Engineer: A loop tryptophan stands out at the site on our target, a bacterial mannose-6-phosphate isomerase-like protein of the cupin superfamily.

The target sequence is MAEPAAPPLARDHDGGERLVFWGTTIVVRASADTTAGAFTLFEEQTPILDTSRHVHRDVDEMYYVIEGDHVFVCGDREFTVGPGGTLFLPRGIPHSHRRVVPRTGRLLCMTSPAGFEGFFRILAEASGSGGSFDEAYRRASREHGVTWLGPDD

The starting minibinder, of 89 residues, is MSKVERLVLTLKVVIEHVTGEVPEVDEEKAKEFVKASIEAQKRLGSSELDPEDREELRKVLMKDFGLSEEAANEVLDIMGVAIWFAALR

The two are predicted to dock like this:
């Protein structure tokens, strides 16, 4: 029997690499290393859960809403998704998300191919060393193929 | 809901996150803080504040919102990013 590309992995609700930067918490549930490049799975938590419009060059995103009601914009379409709901966001199309009402929330996001956790690691490293959010944010975006288009109108 | 109104609600969530308690704050003072923060960050073109603006806004958070210095600093750090995404970037 052939050995799997990556071993099975179980995590409880606390498990995963925690990346904290400027009030944002990302919990990496599965990484490029643990999935042998298949996908990255991470959780986003309040207090910061809103993004401006941006485009991914290299990854597709699949969201699963854990807590809260969220509005996702993709291209010129808008989707309101509550707990248990899902939304696929393909690369190359501008998208954003925000809480319907700025209250508590939690989002699970899978990115394929794997590796997007590196974006958050750049931010966490900078935050932990007293660095600049703006500089780390620009570097992370450049290295991970993210283009930012500005706030929703 | 306006960007300022959304950021006032976000400020309340951030303060509760930092302190563990639901804030009681004058709505107009919260709007003034958010507007002042947006203008200060716009002048710098950044999610950050220059030291003079940061000190002034920290004092507002301590005086008008009852925060400790440590809590006010944490709220400023978080709100800087929130404002950047919502209003500036």
């Amino acid at each position: 029997m052939a050995e799997p590309a990556a071993p099975p992995l179980a995590r409880d609700h606390d498990g995963g690499e925690r990346l904290v930067f400027w009030g944002t918490t990302i919990v990496v549930r599965a990484s490029a290393d643990t999935t042998a490049g298949a996908f990255t799975l991470f959780e986003e938590q309040t207090p910061i859960l809103d993004t401006s419009r941006h485009v991914h060059r290299d990854v597709d995103e699949m969201y699963y809403v854990i807590e809260g009601d969220h509005v996702f914009v993709c291209g010129d379409r808008e989707f309101t998704v509550g707990p248990g709901g899902t939304l696929f966001l393909p690369r190359g199309i501008p998208h954003s998300h925000r809480r319907v009402v700025p209250r508590t929330g939690r989002l699970l996001c899978m990115t394929s191919p794997a590796g997007f956790e590196g974006f958050f690691r750049i931010l966490a490293e900078a935050s932990g060393s007293g660095g600049s959010f703006d500089e780390a944010y620009r570097r992370a975006s450049r290295e991970h193929g993210v283009t930012w288009l500005g706030p929703d109108d | 809901m306006s960007k300022v109104e959304r950021l006032v609600l976000t400020l309340k969530v951030v303060i509760e996150h930092v302190t563990g308690e639901v804030p009681e704050v004058d709505e107009e003072k919260a709007k003034e803080f958010v507007k002042a923060s947006i203008e200060a960050q716009k002048r710098l073109g950044s999610s950050e504040l220059d030291p003079e603006d940061r000190e002034e806004l920290r004092k507002v958070l301590m005086k008008d919102f009852g925060l400790s210095e440590e809590a006010a600093n944490e709220v400023l750090d978080i709100m800087g990013v929130a404002i950047w995404f919502a209003a500036l970037r």

Analyst: Every structure and outcome here is computed, and none is measured. Each design mutates the incumbent, the best binder so far, and is compared with it.

Engineer: In helix 4, binder Ile78 rests on target Trp22, Gly23 and Ile48, and binder Val81 on Trp22 and Phe133. What does Ile78→Leu/Val81→Phe do?

Analyst: It is predicted to diminish binding greatly. Leu78 keeps only target Gly23, and Phe81 only Phe133. Losing Trp22 at both positions may be the cause.

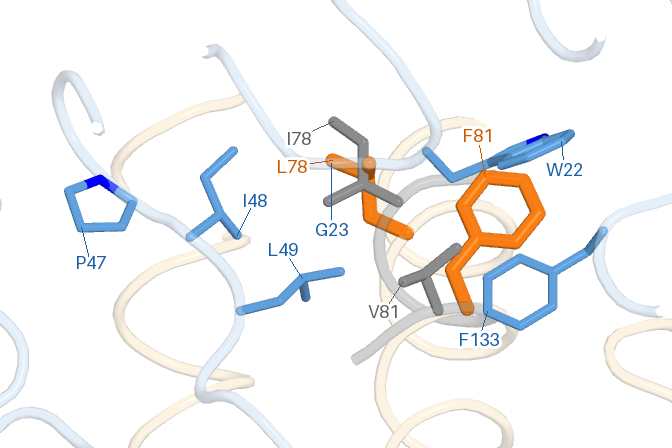
Ile78→Leu/Val81→Phe is shown with old side chains gray, new ones orange, and target residues, including Trp22 and Phe133, blue. Dashes in these pictures mark polar contacts in a single prediction; the text follows the consensus of the predictions, so the two can differ.

Engineer: Binder Phe85 lies against target Phe133, Tyr137 and Trp148. What about changing it along with that isoleucine, in Ile78→Val/Phe85→Asn?

Analyst: Predicted binding diminishes. Val78 retains only target Ile48, and Asn85 leaves the aromatic cluster, although binder Arg89 reaches Trp148. Both smaller side chains probably bury less nonpolar surface.

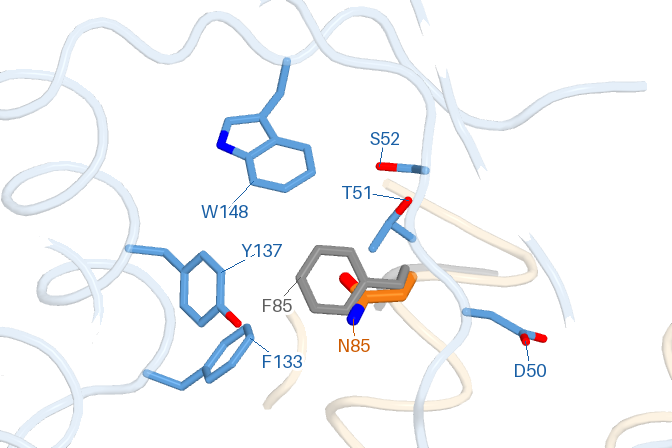
Phe85→Asn is shown with target Phe133, Tyr137 and Trp148.

Engineer: And Leu9→Arg/Val14→Thr/Ile78→Val? In helix 1, Leu9 touches target Pro102, while Val14 has no steady partner.

Analyst: This is predicted to diminish binding sharply. Arg9 and Thr14 only graze the target, and Val78 loses Trp22. Poorer nonpolar packing is plausible, but no single mutation can be blamed.

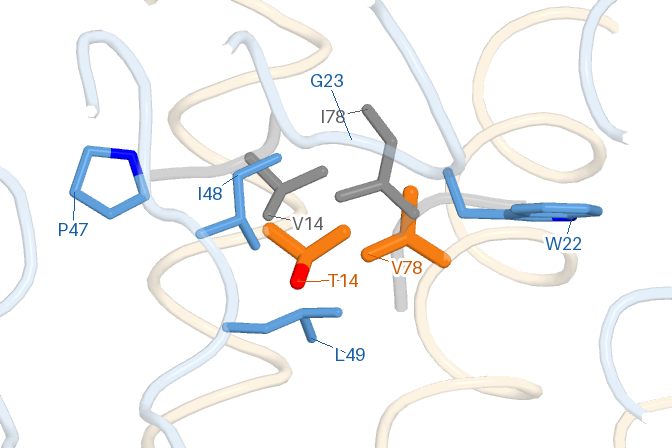
Ile78→Val/Val14→Thr appears near target Trp22, Pro47 and Ile48.

Engineer: Binder Arg6, in helix 1, forms a salt bridge with target Asp50 and hydrogen bonds to the Arg99 and Val100 backbones. Binder Ala82 and Leu88 skim target Ile48 and Pro151, respectively. How does Arg6→Asn/Ala82→Leu/Leu88→Phe fare?

Analyst: Modelled binding diminishes greatly. Leu82 settles on target Ile48 and Phe88 stays peripheral, but Asn6 loses the salt bridge and backbone bonds, probably because it is short and neutral.

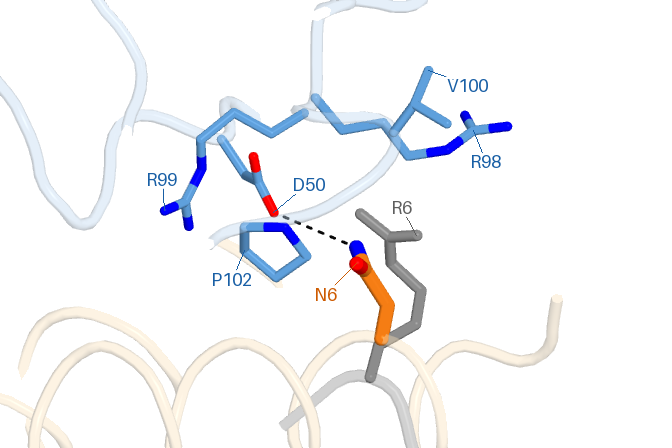
Arg6→Asn is shown with target Asp50, Arg99 and Val100.

Engineer: The binder's terminal Arg89 only brushes the target around Tyr137, Trp148 and Pro151. What follows from Arg89→Gln?

Analyst: It is predicted to boost binding and becomes the incumbent. Gln89 hydrogen bonds to target Tyr137 and rests on Trp148, suggesting that the shorter amide fits this spot better.

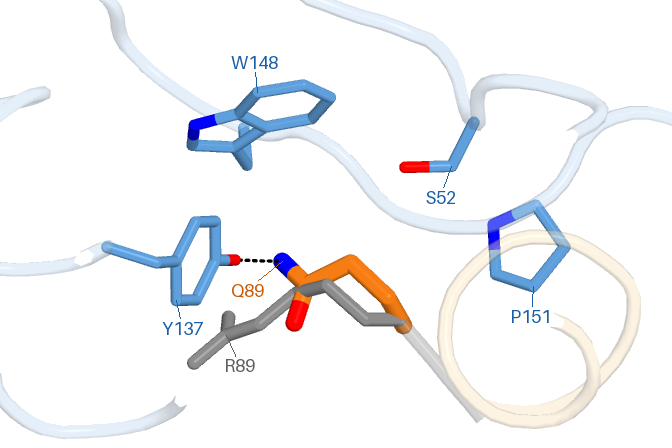
Arg89→Gln appears beside target Tyr137 and Trp148.

Engineer: What about Asp77→Gln, in helix 4, where the aspartate hardly reaches target Trp22?

Analyst: Predicted binding diminishes. Gln77 does lie against Trp22, and binder Ile78 gains contact with target Ile48, so the contacts don't explain the loss.

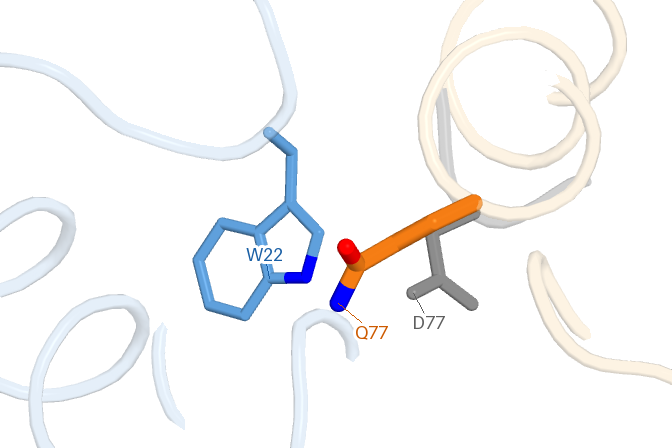
Asp77→Gln is shown with target Trp22.

Engineer: Further along that helix, Ala86 grazes target Asp50 and Pro151. What does Ala86→Leu do?

Analyst: It leaves predicted binding about level, so the incumbent stays. Leu86 meets target Asp50 and binder Glu16 pairs with target Arg103, but binder Arg6 loses its Val100 bond. Gains and losses may cancel.

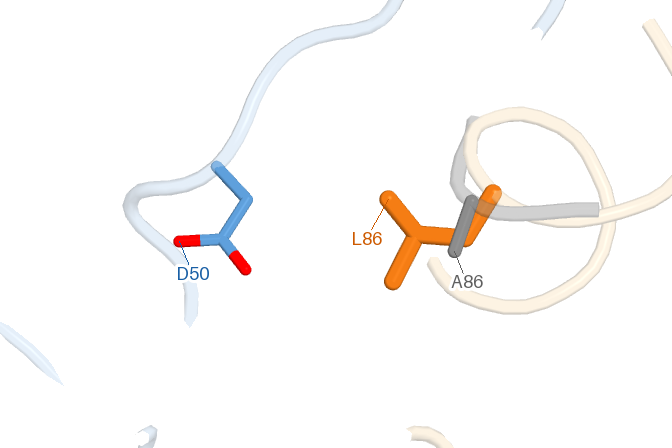
Ala86→Leu appears beside target Asp50.

Engineer: In the incumbent, Ile78 touches target Trp22 and Gly23. How about Ile78→Asp?

Analyst: That is predicted to diminish binding. Asp78 keeps Trp22 but loses Gly23, and a carboxylate probably pays a price for shedding water beside this nonpolar patch.

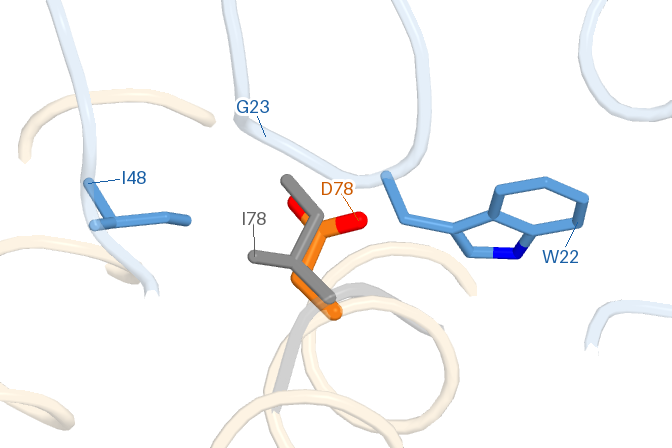
Ile78→Asp is shown with target Trp22, Gly23 and Ile48.

Engineer: And Arg6→Trp/Val81→Ile? Arg6 still bonds to target Asp50, Arg99 and Val100, while Val81 sits against Trp22, Leu49 and Phe133.

Analyst: Computed binding diminishes steeply. Trp6 retains only target Pro102, and Ile81 loses Leu49. An indole cannot replace arginine's charge, which may contribute, though the mutations aren't separated.

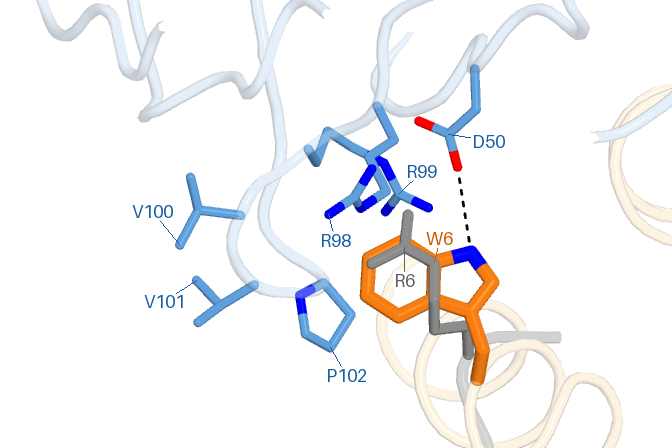
Arg6→Trp appears with target Asp50, Arg99 and Pro102.

Engineer: With binder Asp77 skimming target Trp22, and Ile78 on Trp22 and Gly23, what happens with Asp77→Trp/Ile78→Trp?

Analyst: The pair is predicted to diminish binding greatly. Both rings find contacts, but the binder shifts and its Arg6 loses both backbone bonds. Added bulk here seems to disturb interactions elsewhere.

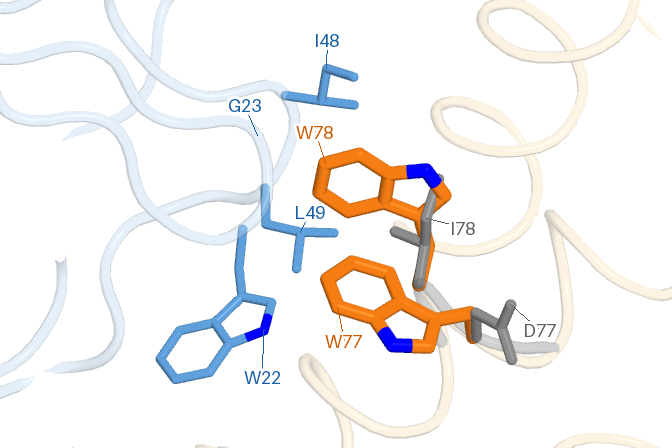
Asp77→Trp/Ile78→Trp is shown near target Trp22 and Ile48, with the old binder overlaid on the new pose.

Engineer: Binder Val13, in helix 1, touches target Pro47, and binder Glu48, in a loop, lies near the likewise negative target Asp134. What about Val13→Ser/Glu48→Arg?

Analyst: Predicted binding gets a boost, and both mutations carry forward. Ser13 hydrogen bonds to the target's Pro47 backbone. Arg48 bonds to the backbones of target Gly130 and Gly131 and rests on Ser132. New bonds and relief of repulsion could both help.

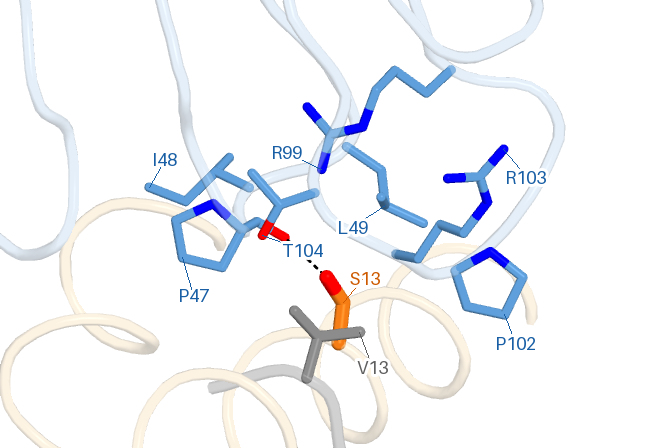
Val13→Ser appears with target Pro47, Ile48 and Arg103.

Engineer: Binder Gln89 now bonds to target Ser52 and touches Trp148. What does the reversal, Gln89→Arg, do?

Analyst: Modelled binding is essentially unchanged, and Gln89 stays. Arg89 only brushes target Trp148 and Pro151, so glutamine's earlier advantage may depend on the surrounding design.

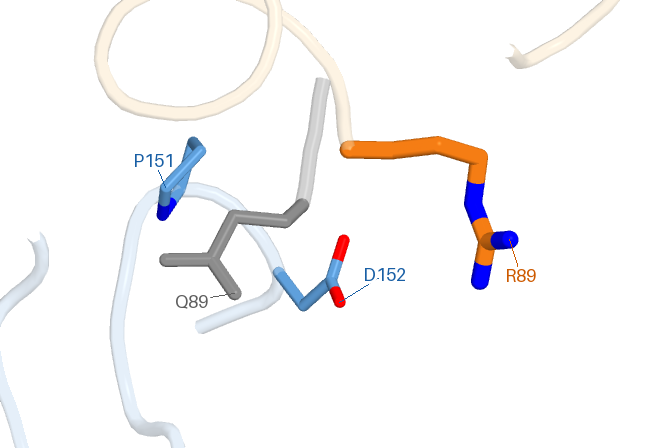
Gln89→Arg is shown near target Pro151 and Asp152, with the old binder overlaid on the new pose.

Engineer: How about Ser13→Val/Phe85→Gln? Ser13 bonds to target Pro47, and Phe85 lies on Phe133 and Tyr137.

Analyst: It is predicted to diminish binding sharply. Val13 trades its hydrogen bond for packing, Gln85 trades packing for a bond to Tyr137, and binder Trp84 loses both target rings. Uncovering the aromatic cluster probably costs something, but position 13 may too.

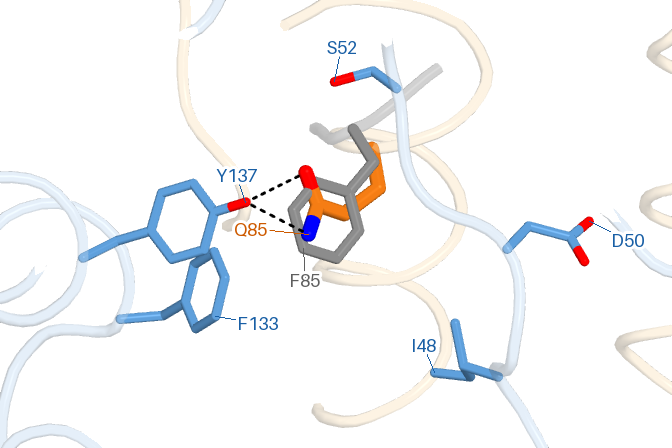
Phe85→Gln appears beside target Phe133 and Tyr137.

Engineer: Binder Arg48 engages target Gly130, Gly131 and Ser132. What comes of Arg48→Lys?

Analyst: Predicted binding diminishes. Lys48 scarcely reaches that loop. Positive charge alone seems insufficient, perhaps because arginine's broad guanidinium can bond to several backbone carbonyls at once.

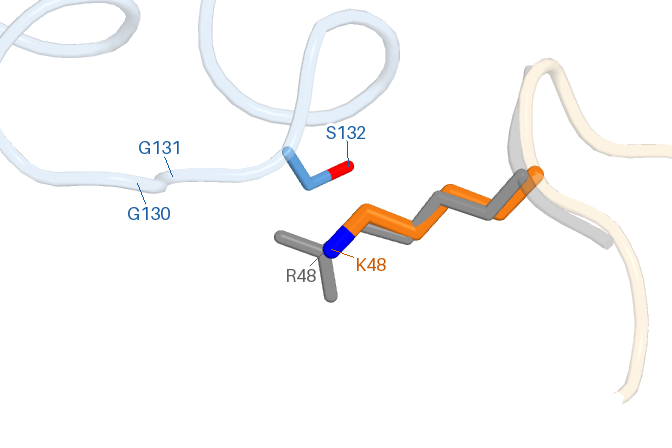
Arg48→Lys is shown with target Gly130, Gly131 and Ser132.

Engineer: Binder Ile78 currently covers target Trp22, Gly23 and Ile48. What about Ile78→Met?

Analyst: Computed binding holds about steady, and the incumbent remains. Met78 keeps only Gly23, while binder Ser47 gains packing against target Asp134. Methionine's flexibility may make it tolerable.

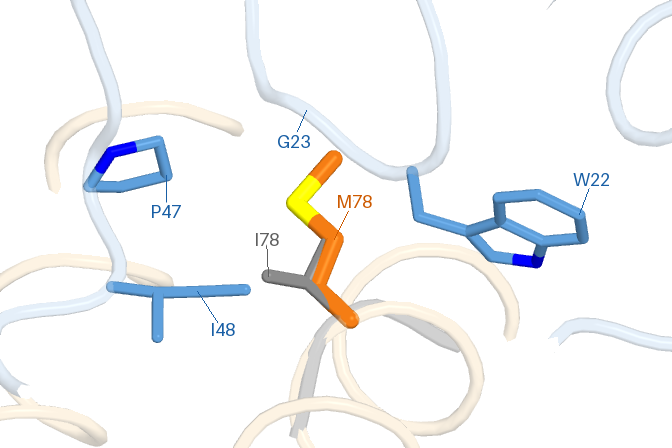
Ile78→Met appears with target Trp22, Gly23 and Ile48.

Engineer: And Ile78→Leu alone, starting from those same contacts?

Analyst: This is predicted to diminish binding greatly. Leu78 keeps target Trp22 and Ile48 but loses Gly23, and binder Arg48 loses its Gly130 bond. Leucine's branching may fit poorly, though the contacts don't explain so large a loss.

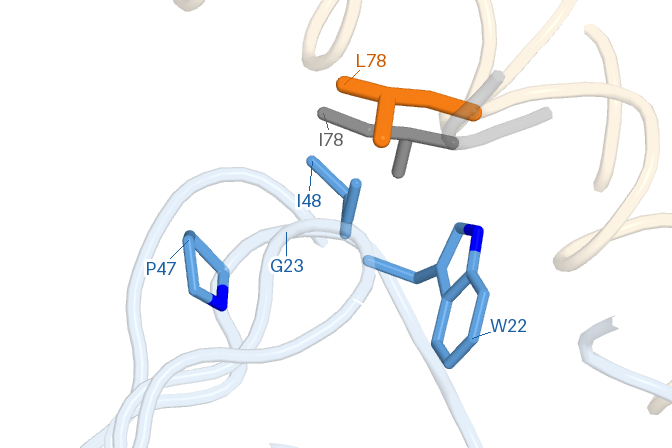
Ile78→Leu is shown with target Trp22, Gly23 and Ile48.

Engineer: What does Lys63→Arg/Ala86→Leu/Gln89→Arg do? Lys63, in helix 3, has no steady target contact, Ala86 grazes target Pro151, and Gln89 engages Ser52 and Trp148.

Analyst: Together they are predicted to boost binding, giving a new incumbent. Arg63 still has no partner, and Leu86 rests on target Asp50. Arg89 lies against target Pro151, bonds to its backbone and forms a salt bridge with Asp153, while binder Lys3 bonds to the target's Asp152 backbone. Engaging this acidic tail may help, but the mutations at 86 and 89 each change little alone, so credit goes to the combination.

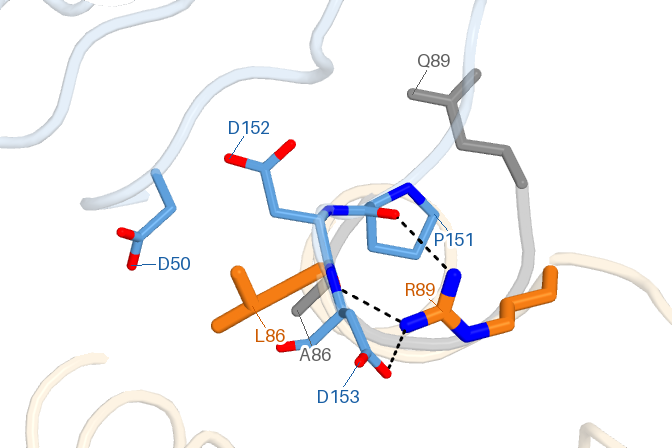
Ala86→Leu/Gln89→Arg is shown near target Asp50, Pro151 and Asp153, with the old binder overlaid on the new pose.

Engineer: Which design is best overall?

Analyst: That one, which is predicted to boost binding greatly over the start, with a confidently modelled interface. It carries Val13→Ser/Glu48→Arg/Lys63→Arg/Ala86→Leu, with position 89 back at arginine.

Its sequence is MSKVERLVLTLKSVIEHVTGEVPEVDEEKAKEFVKASIEAQKRLGSSRLDPEDREELRKVLMRDFGLSEEAANEVLDIMGVAIWFLALR

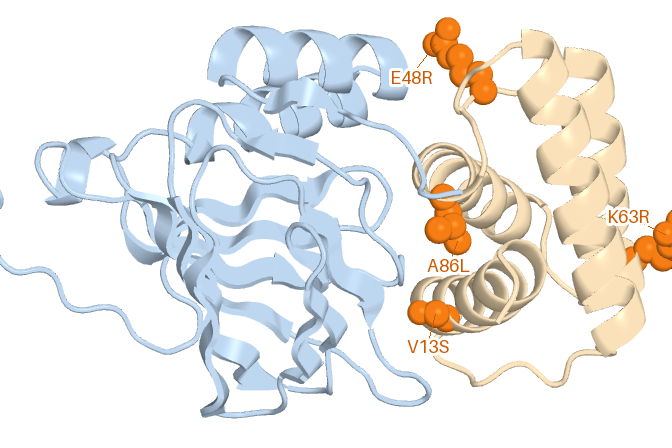
The final complex has the target pale blue, the binder pale orange, and side chains differing from the start as orange spheres.

Engineer: So what does this target want from a binder?

Analyst: The predictions favor a fitted nonpolar face on helix 4. Binder Ile78 and Val81 cover target Trp22 and Ile48, while binder Trp84 and Phe85 meet target Phe133 and Tyr137. Position 78 tolerates methionine.

Around that face, they favor polar partners: binder Arg6 for target Asp50 and the Arg99 backbone, Ser13 for the target's Pro47 backbone, Ser46 and Ser47 for target Asp134, and Arg48 beside target Ser132. Binder Leu86 and Arg89 suit target Asp50 and the acidic tail in the final combination.

They disfavor leucine or aspartate at binder position 78, lysine at 48, glutamine at 77, and paired tryptophans at 77 and 78. Replacing binder Arg6 or Phe85 also looks best avoided, although that evidence comes only from combined mutations.